Designing a nanobody against an ATP-cone protein

The target is an ATP-cone domain-containing protein from the Patescibacteria group, and the sequence used may be one domain of it. The site spans strands, their adjoining loops and a neighbouring helical surface.

Target sequence: MYKVEKKDGTLEDFDRGKIINGAARAGASPEEAEKIADAIETWLPTAAKDNVVNSMVIRTKGLEVFRSLNPEAAAKFESYKKPEA

Starting nanobody (VHH): QVQLQESGGGLVQPGGSLRLSCAASGRTSSDYFMGWFRQAPGKGREFVASIYSPGGYTDYTDSVKGRFTISRDNAKNTMYLQMNNLKPEDTATYYCARTDPAGVSYRASGYDHWGQGTQVTVSS

This is the structural model for those sequences.
Amino acid sequence: MYKVEKKDGTLEDFDRGKIINGAARAGASPEEAEKIADAIETWLPTAAKDNVVNSMVIRTKGLEVFRSLNPEAAAKFESYKKPEA
Amino acid sequence: QVQLQESGGGLVQPGGSLRLSCAASGRTSSDYFMGWFRQAPGKGREFVASIYSPGGYTDYTDSVKGRFTISRDNAKNTMYLQMNNLKPEDTATYYCARTDPAGVSYRASGYDHWGQGTQVTVSS
């Protein structure tokens, strides 16, 4: 079972439902949301260290897939929170 | 092969400021964390701050929030740690580190490349 390293340093179980819900809120279709979640799950073994992966790493991968499927919704999702430099 | 070199450490009075630099060389992955860790004598390496590329997302340990700022100059392939309002408890050897692949940000064991360290001493 993969764990997600959260911004506050805590670990949570990986939950594909959260990916689907987040994509849907940004305007992804149900089919698009499932494809994003599938891509992330397939990729997790290559990114995780001791079965742990940071939430920003998941977000980066998810955005990459989101842009390939629905560029407008992905841009909207990305615009909600700007990273601090 | 990634190489990291810290600079900018030194002796400073309480309340003073220092700016640490971490020059990187070698190949660059598409996404990664760079981070600062510090180690006081007899203690383990403590997470101080991290910055994620792409996007520039930053995180800090609680004891340095509001005082330290991590930043990156992509053109120079250099990471910085601006340390303001320094306190005696900030005294440590400071290490820069980089993940390959990204993976995790807070755990020293998740960082793959390390500098040699630079000493910061805050005298009271």

All structures and effects on binding here come from a model's predictions, and none is measured. Residues are numbered sequentially along each chain, without an antibody numbering scheme.

At the start, the binder's CDR1 and CDR2 loops rest on target N54, M56, V57 and T60, while CDR3 meets a more polar stretch including target E5, K7 and K49. Substitutions are always in the binder and are made on the template, the best design so far.

Is this binder improved by Y52N+Y57F?

Result: It appears not; predicted binding worsens sharply. In the template, both tyrosines lie against target M56, and binder Y52 also covers target V57 and hydrogen-bonds to T60. The variant cannot be placed reliably. Asparagine may be too small and polar for this patch, though neither substitution is tested alone.

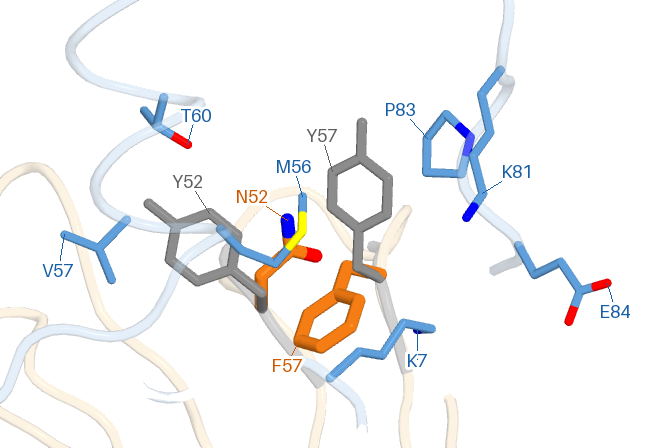
Y52N+Y57F is overlaid on the template's pose, with old side chains gray, new ones orange and target residues, including M56, V57 and T60, blue. These views use one predicted model apiece and draw its polar contacts as dashes; the text counts only contacts that most of the models share.

Would Y57R+Y106H be preferred over the template for engaging the target?

Result: No; neither is predicted to bind better, so the template stays. Binder R57 still rests on target M56 but brings its positive charge near target K7. Binder H106 keeps the tyrosine's hydrogen bonds to target E5 and the K7 backbone, which may explain the tolerance.

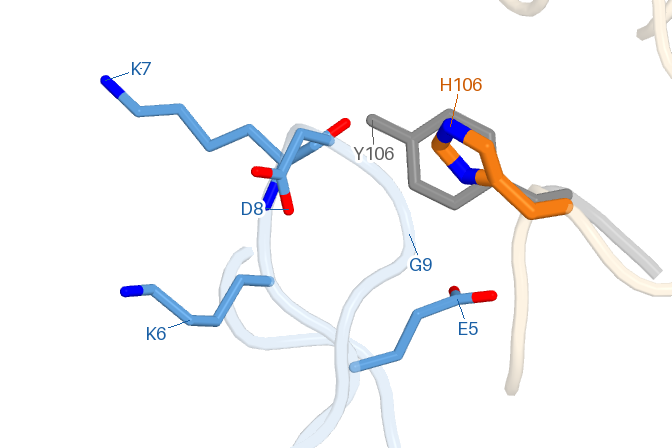
Y106H is shown with target E5 through G9.

What's the likely effect of P101E+Y106M?

Result: Likely a loss in predicted binding. Binder P101 lies against target K49 in the template, and binder Y106 against target E5, K7 and G9. The new arrangement is uncertain, so contacts cannot say which substitution hurts.

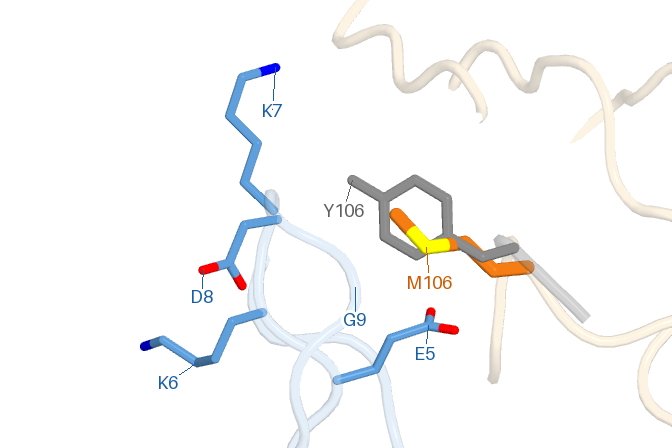
Y106M is shown beside target E5, K7 and G9.

Would swapping the template for Y57P+S105I+R107F improve our hit?

Result: No, a large predicted setback, with no dependable pose. The design removes the ring that meets target M56, the hydroxyl that bonds to target E5 and N54, and a positive charge near target E5 and D50. Any of these could contribute.

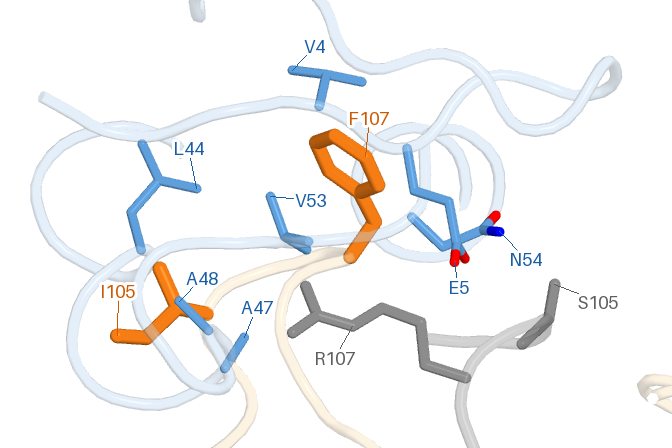
S105I+R107F is overlaid on the template's pose near target E5, V53 and N54.

Is Y52D+S105N+G110K a gain or a loss for binding?

Result: Seemingly a heavy loss, as modelled, and the binder's position is unresolved. Aspartate would put a charge beside hydrophobic target M56 and V57, while lysine replaces a glycine whose backbone bonds to positive target K49. Both are plausible mismatches.

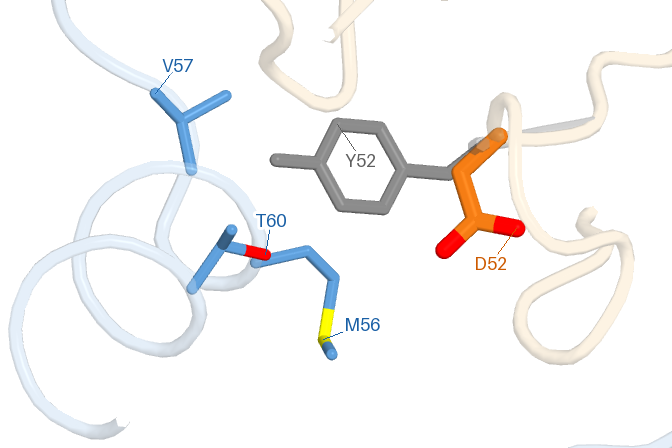
Y52D is overlaid on the template's pose beside target M56, V57 and T60.

Does Y52F+P54A improve complementarity at the interface?

Result: No, computed binding worsens greatly. Phenylalanine keeps the ring but lacks the hydroxyl available to target T60. Binder P54 only grazes that threonine, though it may shape CDR2. Without a trustworthy pose, the cause stays open.

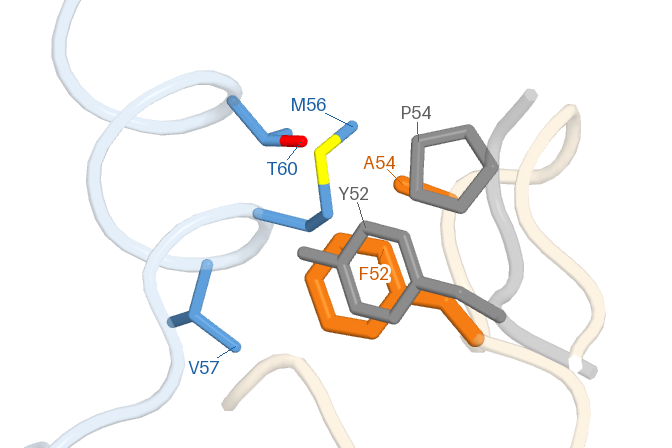
Y52F+P54A is shown with target M56, V57 and T60.

Is this binder improved by T99L+R107Y?

Result: It appears not; predicted binding falls steeply, and no clear pose emerges. In the template, binder T99 only brushes target K49, as binder R107 does target E5, D50 and V52. Such slight contacts do not explain the drop.

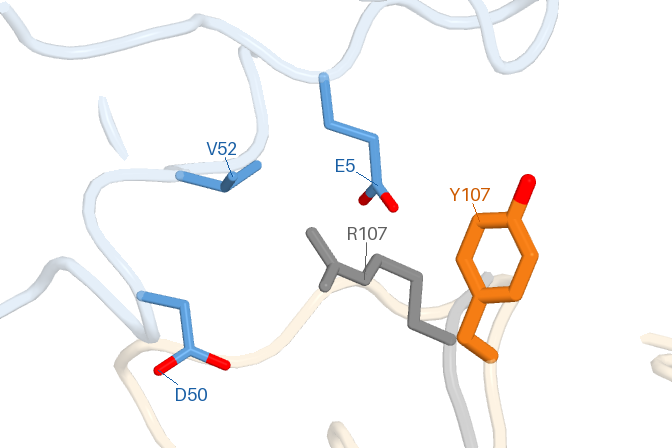
R107Y is overlaid on the template's pose near target E5, D50 and V52.

Would D59E+Y106I be preferred over the template?

Result: No; they are expected to bind about equally, and the starting design remains the template. The longer binder E59 reaches target K7, while binder I106 gives up contact with that lysine but retains its backbone hydrogen bond to target E5. The changes may offset each other.

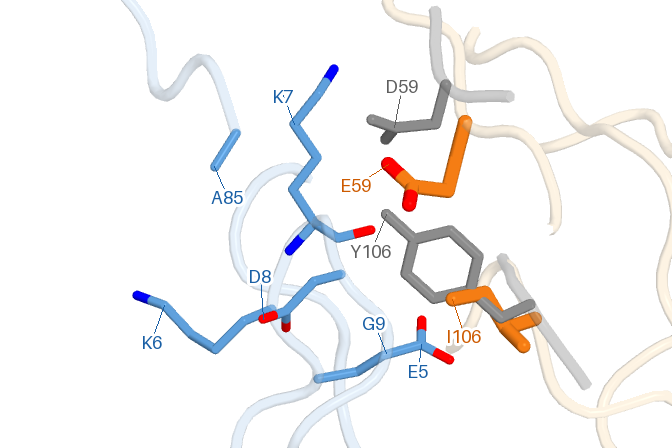
D59E+Y106I is shown with target E5 through G9.

What's the likely effect of Y52S+G56S?

Result: Likely a large loss in modelled binding, with no settled pose. Serine probably cannot cover target M56, V57 and T60 as tyrosine does. Binder G56 has no steady target contact, but replacing a glycine could also strain the loop.

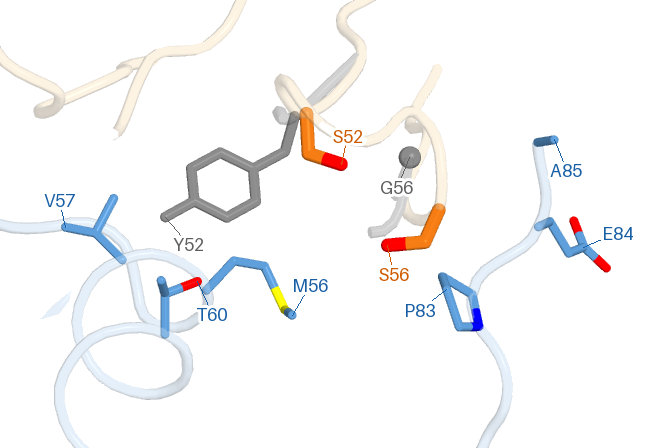
Y52S+G56S is overlaid on the template's pose near target M56, V57 and T60.

Would swapping the template for P54T+D100S improve our hit?

Result: No, a major predicted setback. Binder P54 and D100 only skim target T60 and K49, respectively, and the variant has no reliable placement. The contacts offer no explanation.

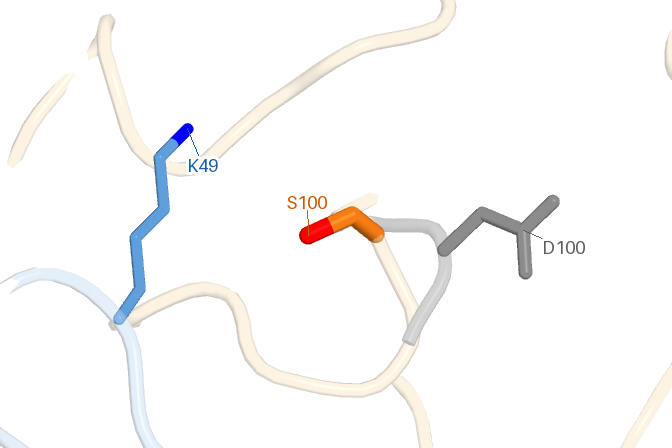
D100S is shown beside target K49.

Is D59E+P101S+G103S a gain or a loss for binding?

Result: Seemingly a large loss in predicted binding, with the pose uncertain. D59E was tolerated alongside Y106I, so suspicion falls on CDR3. There, binder P101 meets target K49 and binder G103 pairs backbone to backbone with target N54, a close approach that a side chain might disturb.

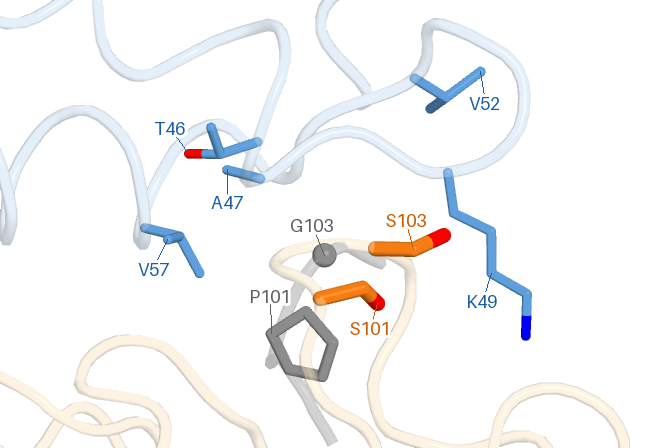
P101S+G103S is shown with target A47, K49, V52 and V57.

Does G56N+D59Q+G110D improve complementarity at the interface?

Result: No, computed binding is far worse, and no convincing pose is found. In the template, binder D59 sits near target K7 and the backbone of binder G110 bonds to target K49. Replacing two glycines may restrict loop shapes that the interface needs.

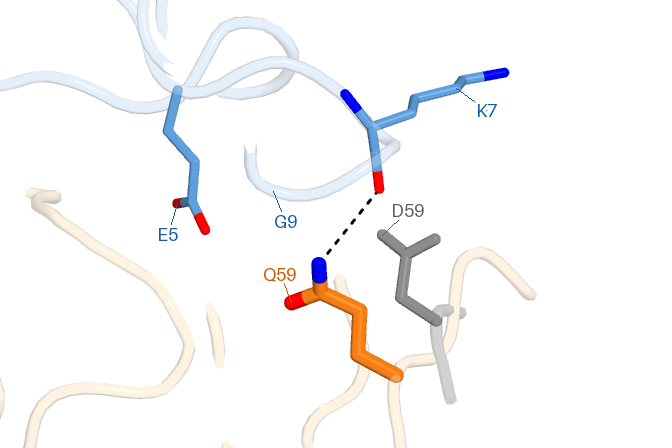
D59Q is shown with target E5, K7 and G9.

Is this binder improved by V104Y+S105A?

Result: It appears so; predicted binding improves greatly, and this design becomes the template. Binder Y104 keeps valine's contacts with target E5 and V52, extends over K49 and D50, and hydrogen-bonds to D50. Binder A105 loses serine's side-chain bonds but keeps the backbone bond to target E5.

Nearby, binder R107 now forms a salt bridge with target E5, bonds to the G9 backbone and rests on L11. These gains seemingly outweigh losing the bond from binder Y52 to target T60 and the contacts of binder P101 with target K49. Neither substitution can be credited alone.

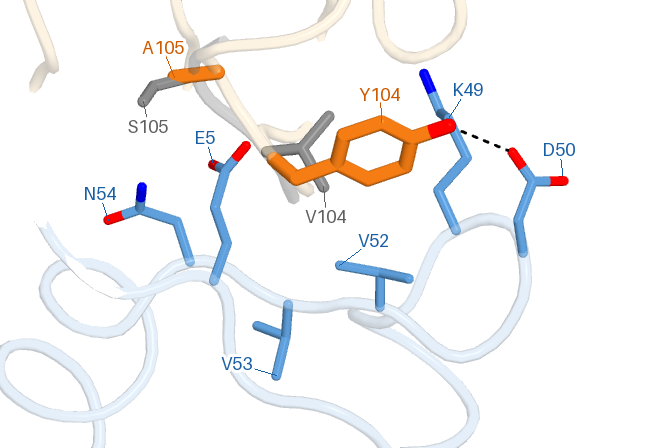
V104Y+S105A is shown with target E5, K49, D50, V52 and N54.

Would P54V+D59N be preferred over the template?

Result: Yes, it is predicted to bind better and becomes the template. Binder D59 had come to form a salt bridge with target K7; N59 instead hydrogen-bonds to that lysine's backbone, a role well suited to an amide. Binder V54 meets target T60 as proline did, while binder Y52 loses that contact. Binder P101 also regains target K49, so the benefit may be spread out.

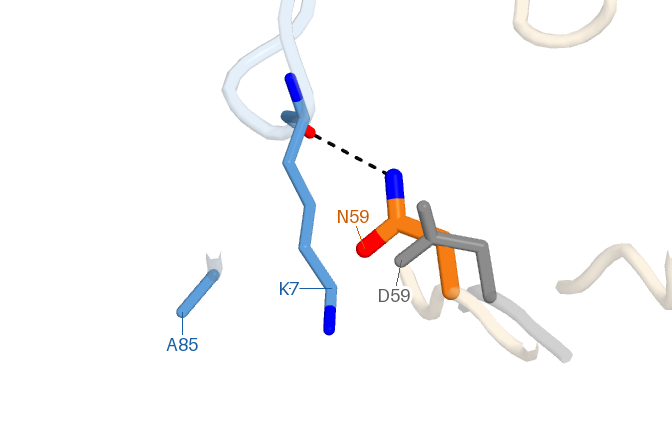
D59N is shown with target K7 and A85.

What's the likely effect of D100N+A102P+Y106Q?

Result: Likely a gain in modelled binding, and all three are carried forward. Binder P102 presses against target A47 and V57, where alanine hardly reached V57, and neighbouring binder G103 adds a backbone bond to target A47. Binder Q106 hydrogen-bonds to the backbone of target K6, K7 and G9, while binder N100 makes no lasting contact. A stiffer loop and an amide matched to exposed backbone may both help.

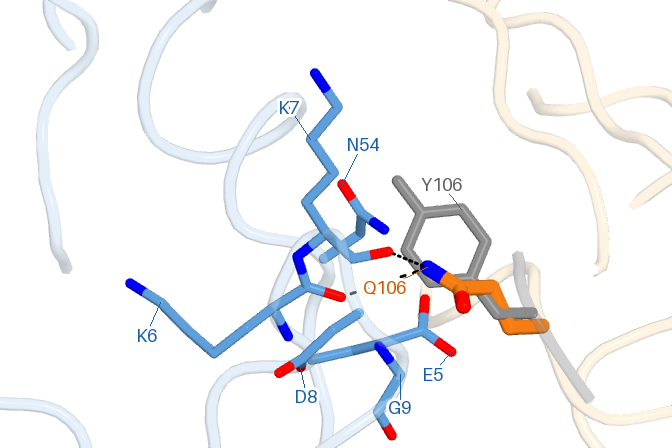
Y106Q is shown with target E5 through G9 and N54.

Would swapping the template for V54A+P101A improve our hit?

Result: No, it is predicted to be a lateral change, and the template stays. The alanines loosen the contacts of binder V54 with target T60 and binder P101 with target A47, suggesting that these contribute little here.

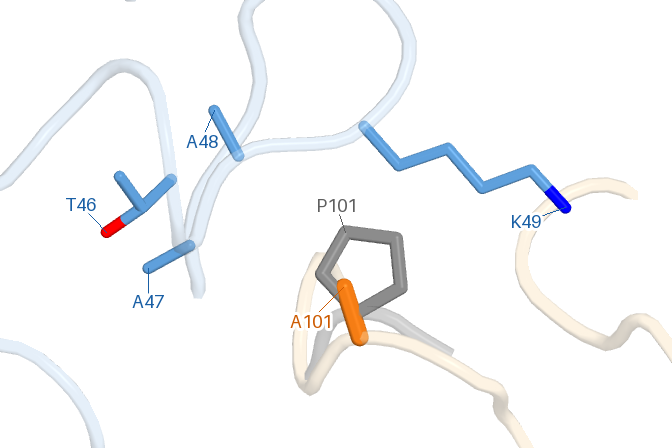
P101A is shown with target T46 through K49.

Is F33L+Y104L a gain or a loss for binding?

Result: Seemingly a large loss in predicted binding. Binder F33 lies on target N54 and V57, whereas L33 scarcely reaches V57. Binder L104 still meets target E5, K49 and V52 but loses D50 and its hydrogen bond. Contacts with target A47 also recede, despite new bonds to K49. One or both rings probably help seat the binder.

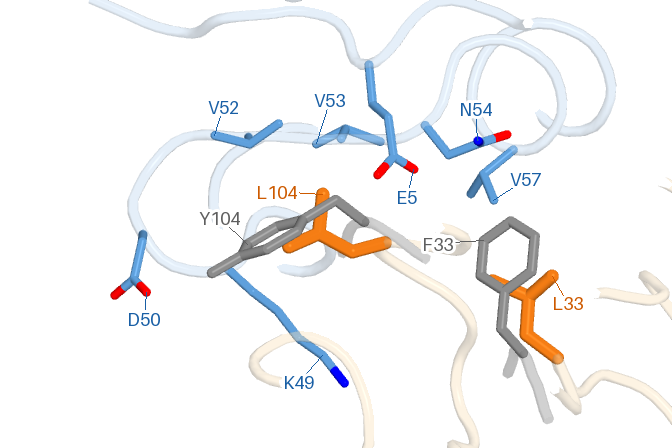
F33L+Y104L is shown with target E5, K49, D50, V52, N54 and V57.

The best design overall carries P54V+D59N+D100N+A102P+V104Y+S105A+Y106Q. It is predicted to bind far better than the start, and its interface is modelled with confidence.

Final sequence: QVQLQESGGGLVQPGGSLRLSCAASGRTSSDYFMGWFRQAPGKGREFVASIYSVGGYTNYTDSVKGRFTISRDNAKNTMYLQMNNLKPEDTATYYCARTNPPGYAQRASGYDHWGQGTQVTVSS

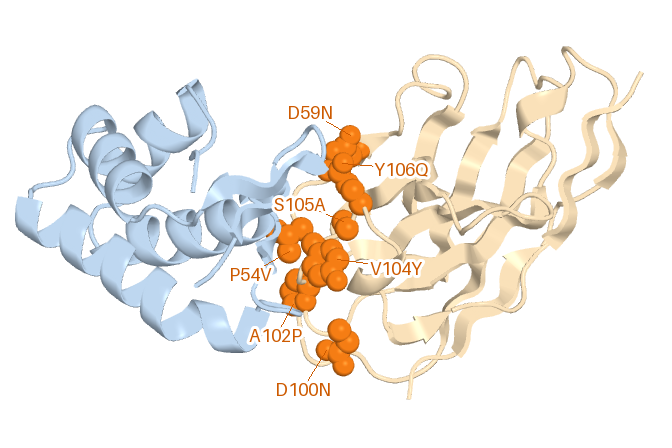
The whole final complex shows the target in pale blue and the binder in pale orange, with side chains that differ from the start as orange spheres.

For this target, the predictions favor an interface carried largely by binder positions 102 to 107, although every preference is inferred from grouped substitutions. Proline at 102 fits against target A47 and V57, and glycine at 103 pairs with the target backbone. Tyrosine at 104 spans target E5, K49 and V52 and bonds to D50, with a small alanine following at 105. Glutamine at 106 suits the backbone around target K7, though histidine and isoleucine appear tolerated. Arginine at 107 complements target E5, as binder D112 does target K49.

Outside CDR3, the predictions favor binder F33 and Y52 over target V57, and an amide at binder position 59 for the target K7 backbone. Binder positions 54 and 101 accept alanine in the final setting. The predictions argue against replacing binder Y52, trading the rings at binder 33 and 104 together for leucine, or adding side chains to binder glycines 56, 103 and 110.